Designing a minibinder against a fungal protein kinase domain-containing protein

A protein surface built largely from beta strands poses two chemical problems. A binder that pairs with an exposed strand must line up its backbone hydrogen bonds, and it must also fit its side chains to the mixed nonpolar and polar surface alongside. Here that surface belongs to a fungal-type protein kinase domain-containing protein from Schizopora paradoxa. All structures and binding effects described are computer predictions, not measurements.

The target sequence is: MSVRLLNTNIKVNHKLCLTDNEDNRHEYVLQGMVYFGVAHFVSRIIDSNSDVWYNDGIRTERRYVKEKPLREFTNSEIHTLNIGRDKFNSCFAVYSKV

The starting 88-residue binder is: SEIVRVIRELLEAMDELRGSEIEEVIIILHGFEKEDVKEIVKAFNAGPIVNKGKDGKVSAPEVLPSSSSSSSSKKKIVFIIVDLLSSQ

The predicted pose of the binder on its target:
């Protein structure tokens, strides 16, 4: 379930657990999402304070703009964070070790 | 290419917001053609990619990151290509 896709979107989990070739487990946390639609990319970053930052690659002058803390997202907004909304679909997710 | 630039800008922004370079990232890709995936992986000098997560378990490859340039970025970037049943 953790990396299961619906249609053209990625449904991502907050955490990703991977096993290396030596059977060691590693945990990663979701920190970035990129969406594609209307002939361009938009992106979001979840920082270490759980604040969400937004970038529209064409229109934000290459700056990330603070949206709001993740805990202030409604359930509907959380859904659109994971799979995108309207004419945008998620196309990749970035995880990092904390 | 534009996707490579977008990924670079995202990673730079993540480092800036953290206040230090993130040493290891996993990037899950969905919906890209095989040729586009190769371009992305080559641009980041990434090693072998993990092609799928069939049973919910994905092995991290033994990758040779940018080992030829020890003075450049030391960020390890691993790409996972997800080929799920619903990705038809």
């Amino acid at each position: 379930m953790s990396v299961r896709l619906l249609n053209t979107n990625i449904k991502v989990n907050h955490k990703l657990c991977l096993t290396d070739n030596e059977d060691n487990r590693h945990e990663y946390v979701l920190q970035g999402m990129v969406y594609f639609g209307v002939a361009h990319f938009v992106s979001r970053i979840i920082d270490s304070n759980s604040d969400v930052w937004y970038n529209d690659g064409i229109r934000t002058e290459r700056r990330y703009v603070k949206e709001k803390p993740l805990r202030e997202f409604t359930n509907s907004e959380i859904h659109t964070l994971n799979i995108g909304r309207d004419k945008f679909n998620s196309c990749f997710a970035v995880y990092s070790k904390v | 290419s534009e996707i490579v630039r977008v990924i670079r800008e995202l990673l730079e922004a993540m480092d800036e917001l953290r206040g230090s370079e993130i040493e290891e990232v996993i990037i899950i890709l969905h919906g890209f053609e095989k040729e586009d995936v190769k371009e992305i992986v080559k641009a980041f000098n990434a090693g072998p990619i993990v092609n799928k997560g069939k049973d919910g378990k994905v092995s991290a490859p033994e990758v040779l990151p940018s080992s030829s340039s020890s003075s450049s970025s030391k960020k390890k970037i691993v790409f996972i290509i997800v080929d799920l049943l619903s990705s038809q």

The binder's first helix lies across target F41, I45, W53, Y64, F92 and V94. Its first strand pairs with the target's, binder I26, I28 and H30 making backbone hydrogen bonds to target Y95, A93 and C91, respectively. Each step mutates the parent sequence, the best binder so far, and is compared with it.

The first step makes I3R, M14K, L17Y and L84Y, and computed binding goes down. In the helix, R3 and Y17 keep their predecessors' contacts, and Y17 adds target Y64. K14 leaves target I45 and V94 for Q31 and I46, while loop position 84 stays unengaged. Losing methionine's nonpolar packing may contribute, but the mutations are not tested separately. The parent sequence stays.

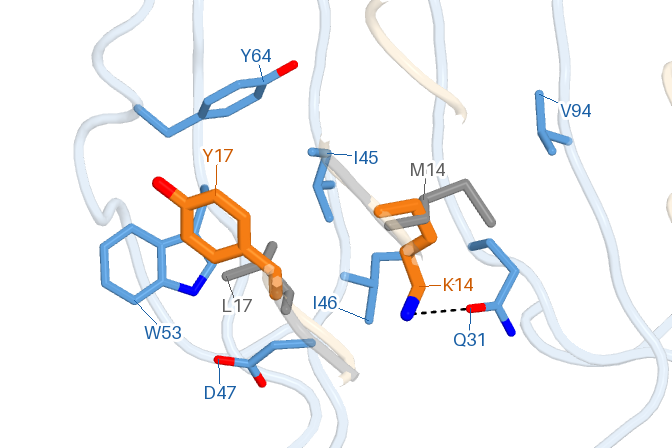
M14K and L17Y near target Q31, I45, W53 and V94, with old side chains gray, new ones orange and target residues blue. Only one of the repeated predictions is pictured each time, with dashes for its possible hydrogen bonds; a bond that most other predictions lack is treated as absent in the text.

With L10K, E24R, V25A and I27L, predicted binding is far weaker, and the variant is dropped. No reliable pose emerges. Previously, binder L10 touched target I45 and Y64, E24 hydrogen-bonded to target Y28, and V25 and I27 covered target V94. Burying lysine's charge at position 10 is one plausible cost.

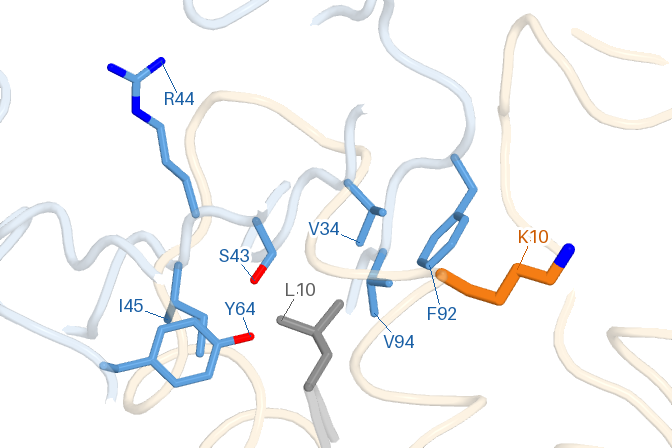
L10K, laid onto the earlier pose, near target V34, I45 and Y64.

E2Y, I3Y, L17W and I27V leave computed binding about level, so the parent sequence stands. Y2 still meets target F41, Y3 hydrogen-bonds to the backbone of target S2 and V3, and W17 adds target D47 and Y64. Both Y3 and V27 lose target F92, so gains and losses may cancel.

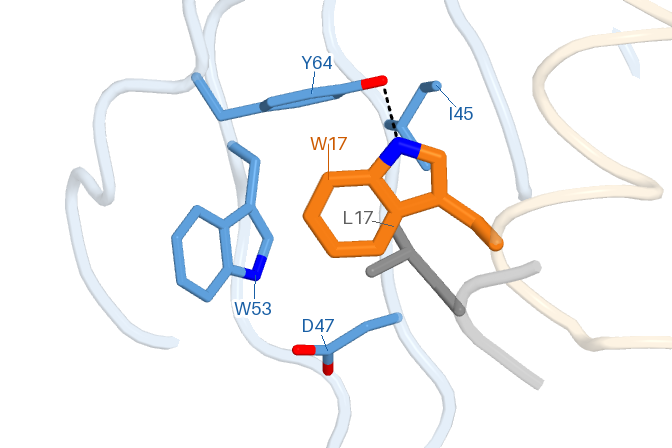
L17W beside target I45, D47, W53 and Y64.

Next come I26V and S59V, which make little difference to predicted binding and are not kept. As the pose shifts, V26 retains the strand's bond to target Y95 and adds target L16 and L18. Valine, like isoleucine, branches close to the backbone and suits strands. Loop position 59 has no lasting contact either way.

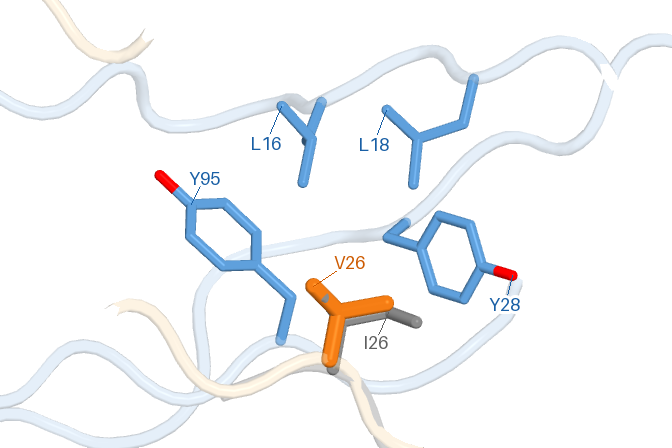
I26V among target L16, L18, Y28 and Y95.

The pair I27K and F32Y is strongly disfavored by the calculation and discarded. Binder I27 rested on target F92 and V94, and F32, just past the strand, on target C91 and F92. Neither replacement holds a contact, and the binder sits differently. A charge facing that nonpolar patch is the likelier culprit, though the tyrosine may contribute.

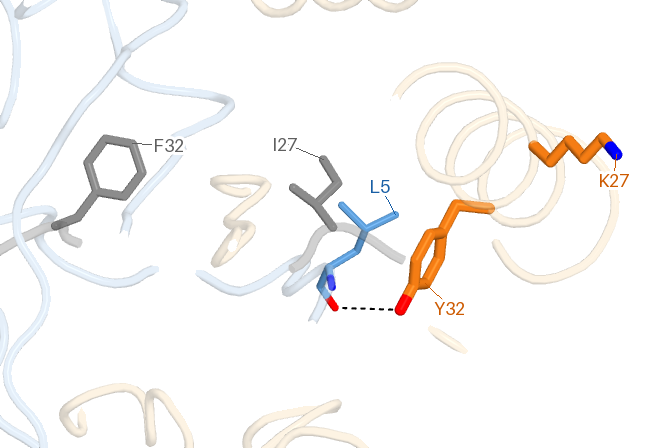
I27K and F32Y, with the old binder laid onto the new pose and target L5 drawn.

After V25A and E62A, the modelled interaction is much the same, and the parent sequence remains. A25 only grazes target V94, and loop position 62 loses a faint contact with target N21. Valine seems dispensable at 25, making V25A an unlikely sole cause of the second step's large drop.

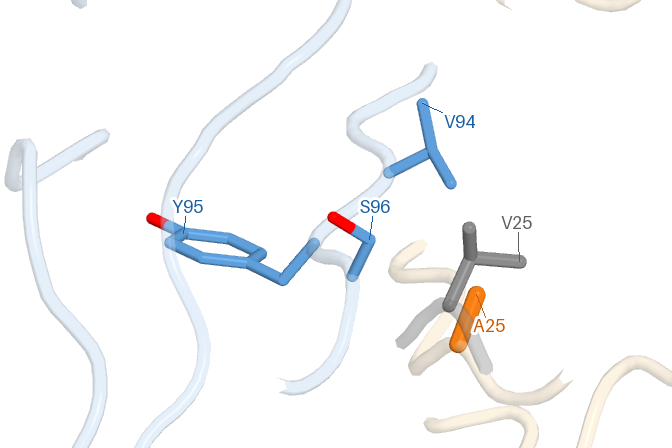
V25A beside target V94, Y95 and S96.

Combining I27V with F32W leaves predicted binding essentially unchanged, and neither is adopted. V27 still covers target F92 and V94, so a smaller nonpolar residue appears acceptable there. W32 exchanges target F92 for F41 and hydrogen-bonds to the backbone of target C91, with no net benefit.

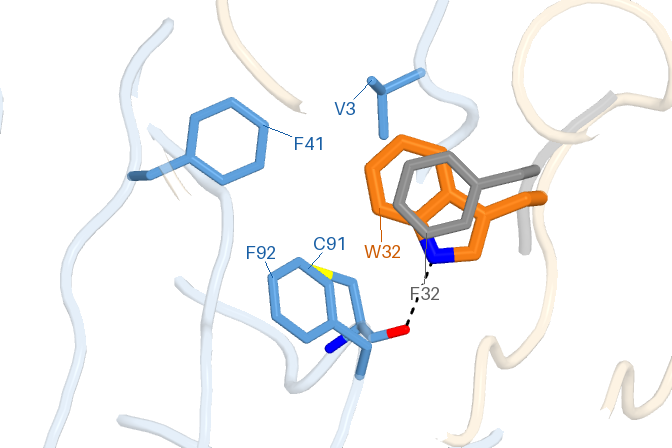
F32W near target V3, F41, C91 and F92.

Computed binding holds steady with L17Q, I27V, S59T and L84F, as does the parent sequence. Q17 keeps target I45 and W53 and adds D47, suggesting that this part of the helix tolerates a neutral polar group. V27 touches only target V94, T59 brushes target L18, and F84 finds no partner.

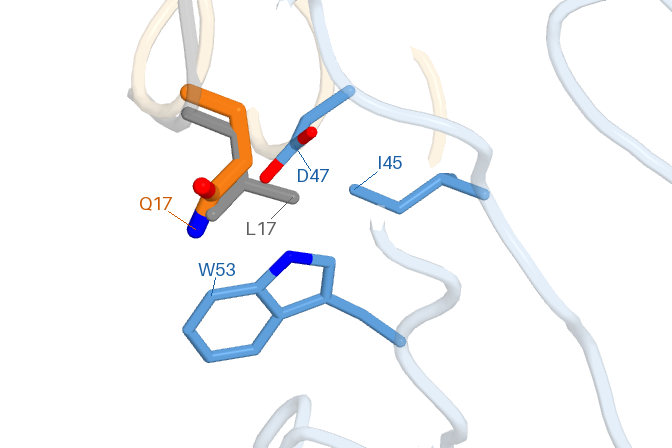
L17Q against target I45, D47 and W53.

The next step introduces H30M and A60K, and the modelled interaction gets stronger. Binder H30 offered just a backbone bond to target C91. M30 preserves it and nestles among target I10, V12, S90, C91 and F92, a largely nonpolar recess that plausibly suits a flexible, hydrophobic side chain. In the loop, K60 reaches target L18, D20 and H26 and bonds backbone to backbone with target T19, whereas A60 had no steady contact. Either mutation could account for the gain, and both enter the parent sequence.

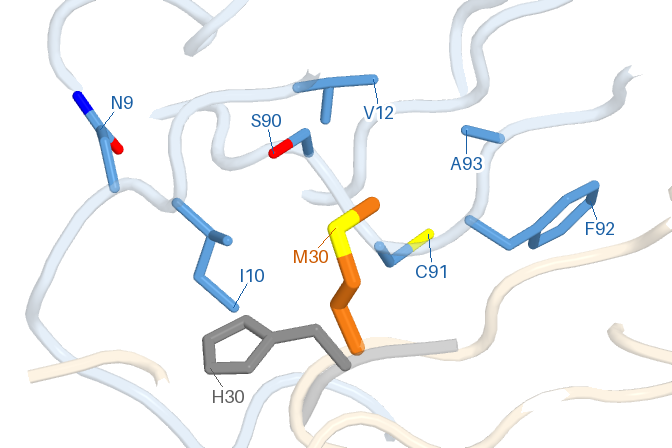
H30M among target I10, V12, S90, C91 and F92.

E2R, I28L, F32H and L84M have no clear effect on predicted binding and are set aside. R2 and H32 gain hydrogen bonds to the backbone of target A39 and C91, respectively, but H32 gives up phenylalanine's packing. L28 keeps the strand pairing while losing target L16, and M84 moves from target L6 to N7 and I10.

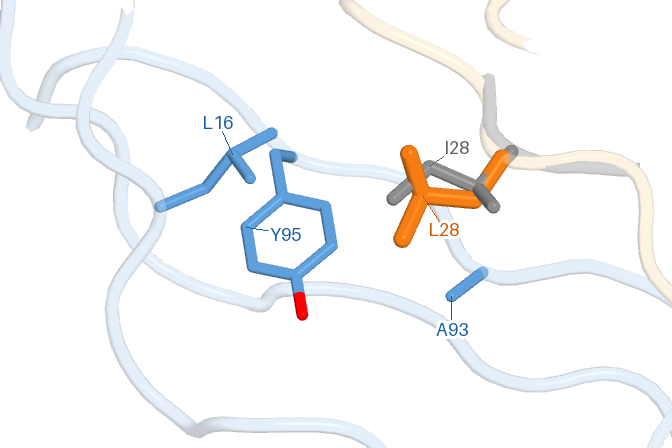
I28L near target L16, A93 and Y95.

The calculation disfavors E9L, L29M, F32I and S59G, so they are not carried forward. Binder E9, in the helix, formed a salt bridge with target R62, which L9 replaces with packing on target R62 and Y64. M29 retains target F92, but I32 loses most of phenylalanine's contacts and G59 loses a faint one with target T19. The lost charge pair, thinner packing or a floppier loop could each matter.

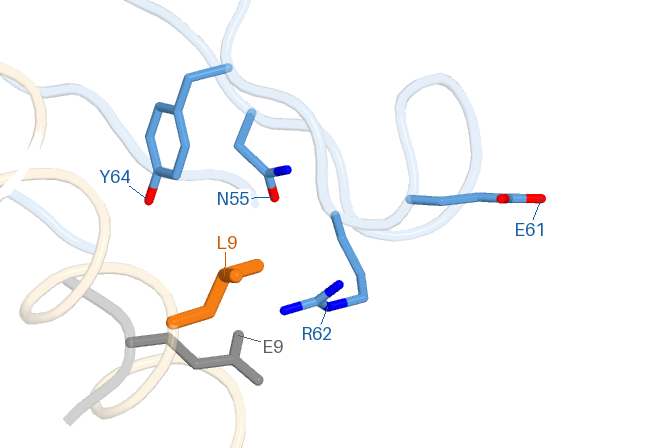
E9L near target R62 and Y64.

Predicted binding is weaker with E2Q and I28T, and the parent sequence is retained. Q2 touches target F41 as before. T28 adds a hydrogen bond to the backbone of target A93 but loses target L16, while binder M30 slips off target I10 and V12. L28 also lost target L16 without an evident penalty, so threonine's polarity or the disturbed methionine is a more plausible explanation.

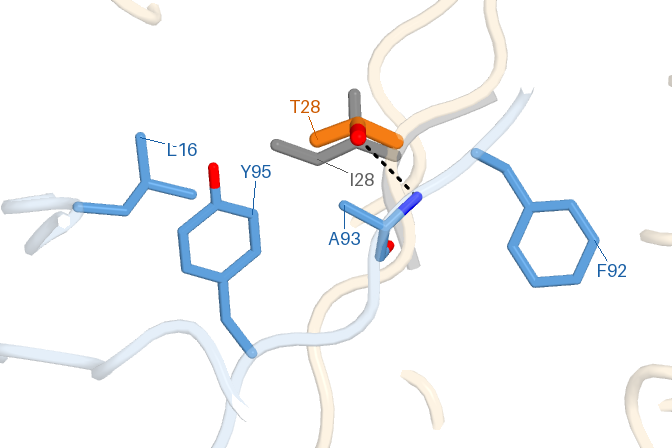
I28T near target L16, F92, A93 and Y95.

With L17W, E24L, G31Y and S87M, the modelled interaction gets weaker, and the set is rejected. W17 leaves target I45 and W53 for I46, D47 and S48, and L24 cannot make glutamate's hydrogen bond to target Y28. Loop residue Y31 engages target R4 and L6, while position 87 stays free. Binder M14 also loses target I45. Since L17W appeared earlier in a neutral combination, the overall displacement may matter more than tryptophan itself.

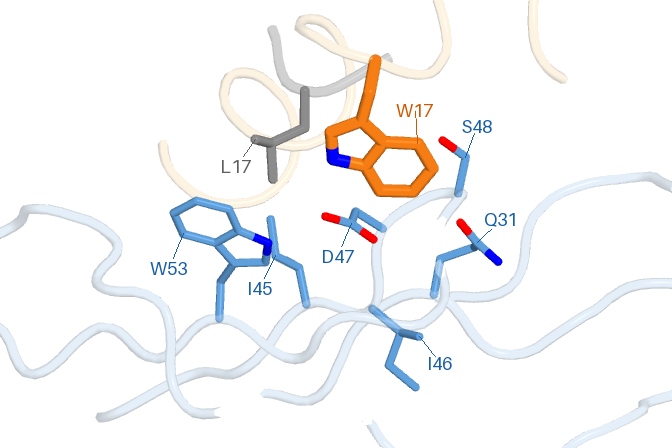
L17W near target I45, I46, D47, S48 and W53.

E9K and S59D leave computed binding about where it was and are not retained. K9 trades the salt bridge with target R62 for hydrogen bonds to target N55 and the backbone of target E61, while D59 makes no lasting contact. The salt bridge therefore looks replaceable, and its loss alone is a poor explanation for the drop in the step containing E9L.

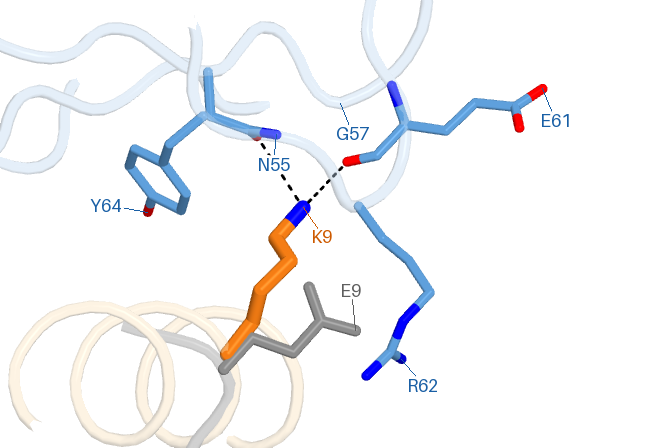
E9K near target N55, E61 and R62.

The following step makes L10F, L17I, K57I and E62L, and computed binding goes up. Binder L10 touched target I45, Y64 and V94, whereas F10 spreads over target G32, V34, S43, I45, F92 and V94. A glycine leaves room on a sheet's surface, which the flat ring plausibly fills. I17 keeps target I45 and W53 and picks up Y64, which position 10 vacates. In the loop, I57 makes only glancing contacts, while L62 swaps a hydrogen bond to target N21 for packing on target L18 and a backbone bond to target T19. The mutations share the credit and all join the parent sequence.

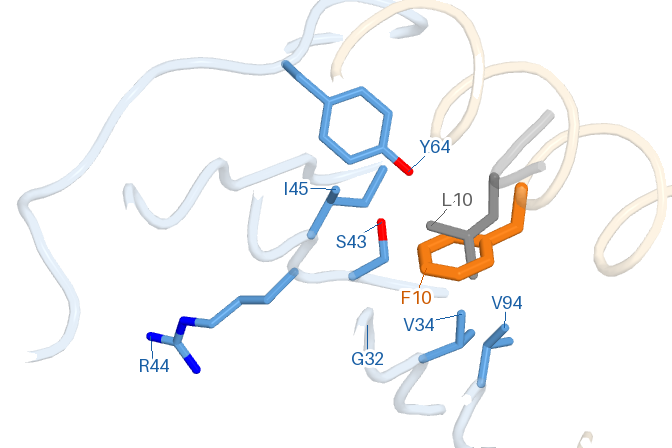
L10F over target G32, V34, S43, I45 and V94.

Predicted binding barely moves with M14I and V58E, which are left out. I14 keeps methionine's contacts with target I45 and V94 and adds Q31, although binder R18 loses its hydrogen bond to target Q31. E58 gives up a marginal loop contact with target N13. Either hydrophobic residue seems adequate at 14.

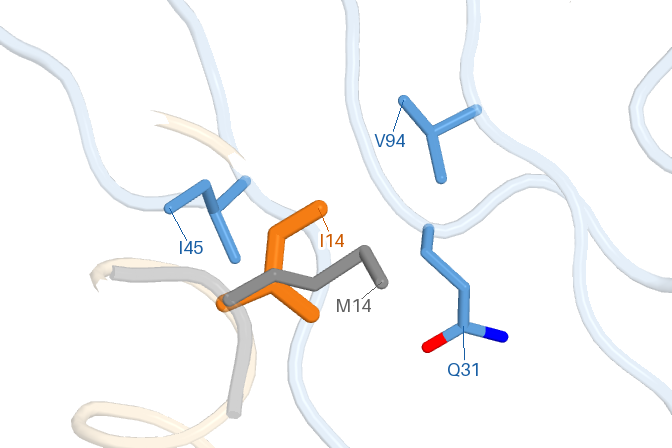
M14I beside target Q31, I45 and V94.

K54G and F79R are neutral in the calculation, and the parent sequence stays. Neither loop position 54 nor position 79, in the binder's third strand, holds a target contact before or after, which may explain the indifference.

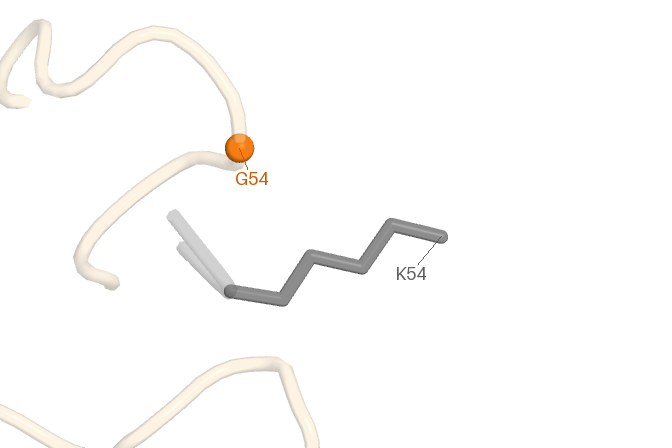
K54G, with the old binder laid onto the new pose and no target residue close enough to draw.

After I57W and P61F, the modelled interaction is similar, so neither is taken up. These loop positions only skimmed the target. W57 still grazes target K11, and F61 loses proline's faint contacts with target C17 and T19. The larger rings apparently find nothing to fill.

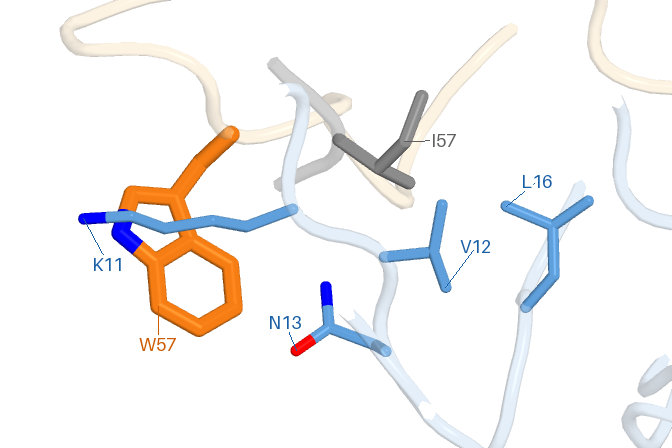
I57W near target K11, V12, N13 and L16.

I22T with S66N also leaves computed binding about the same and is not kept. T22 loosens isoleucine's contact with target S96, and N66 loses a slight one with target N21. Both loop contacts appear peripheral.

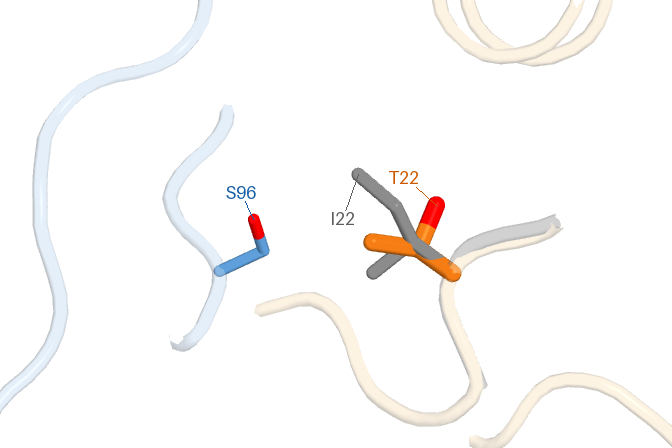
I22T beside target S96.

The best design overall carries L10F, L17I, H30M, K57I, A60K and E62L. Its predicted binding is stronger than the starting binder's, and its interface is modelled with confidence. Binder L64 now makes the contacts first seen for K60, suggesting that the loop has slid along the target.

Its sequence is: SEIVRVIREFLEAMDEIRGSEIEEVIIILMGFEKEDVKEIVKAFNAGPIVNKGKDGIVSKPLVLPSSSSSSSSKKKIVFIIVDLLSSQ

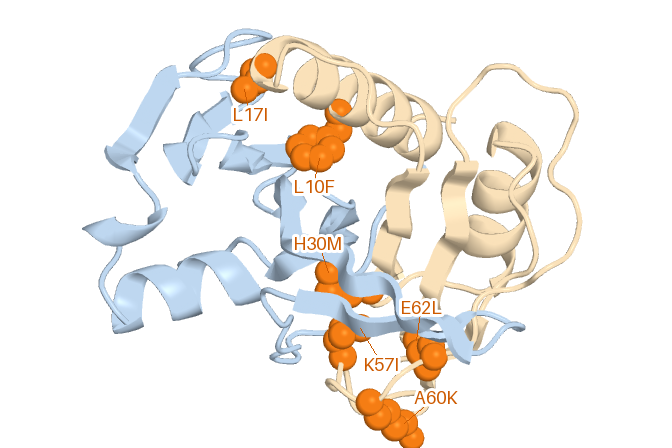
The final complex, with the target pale blue, the binder pale orange and side chains changed from the start as orange spheres.

The predictions favor a binder that pairs its strand with target C91, A93 and Y95 and covers the neighboring sheet with nonpolar side chains. In the binder's helix, that means phenylalanine at 10 over target G32 and V34, methionine or isoleucine at 14 against target I45 and V94, and isoleucine at the more permissive position 17 beside target W53. In its strand, they favor isoleucine or valine at 26 and 27, isoleucine or leucine at 28, and methionine at 30 reaching target I10 and V12. Leucine at binder loop position 62 supplies packing against target L18.

The calculation disfavors variants with lysine at binder positions 10, 14 or 27, threonine at 28, or leucine replacing the E24 that bonds to target Y28, although each came with other mutations. Avoid charge on the nonpolar face, and expect little predicted gain from adding bulk or hydrogen bonds at the fringe.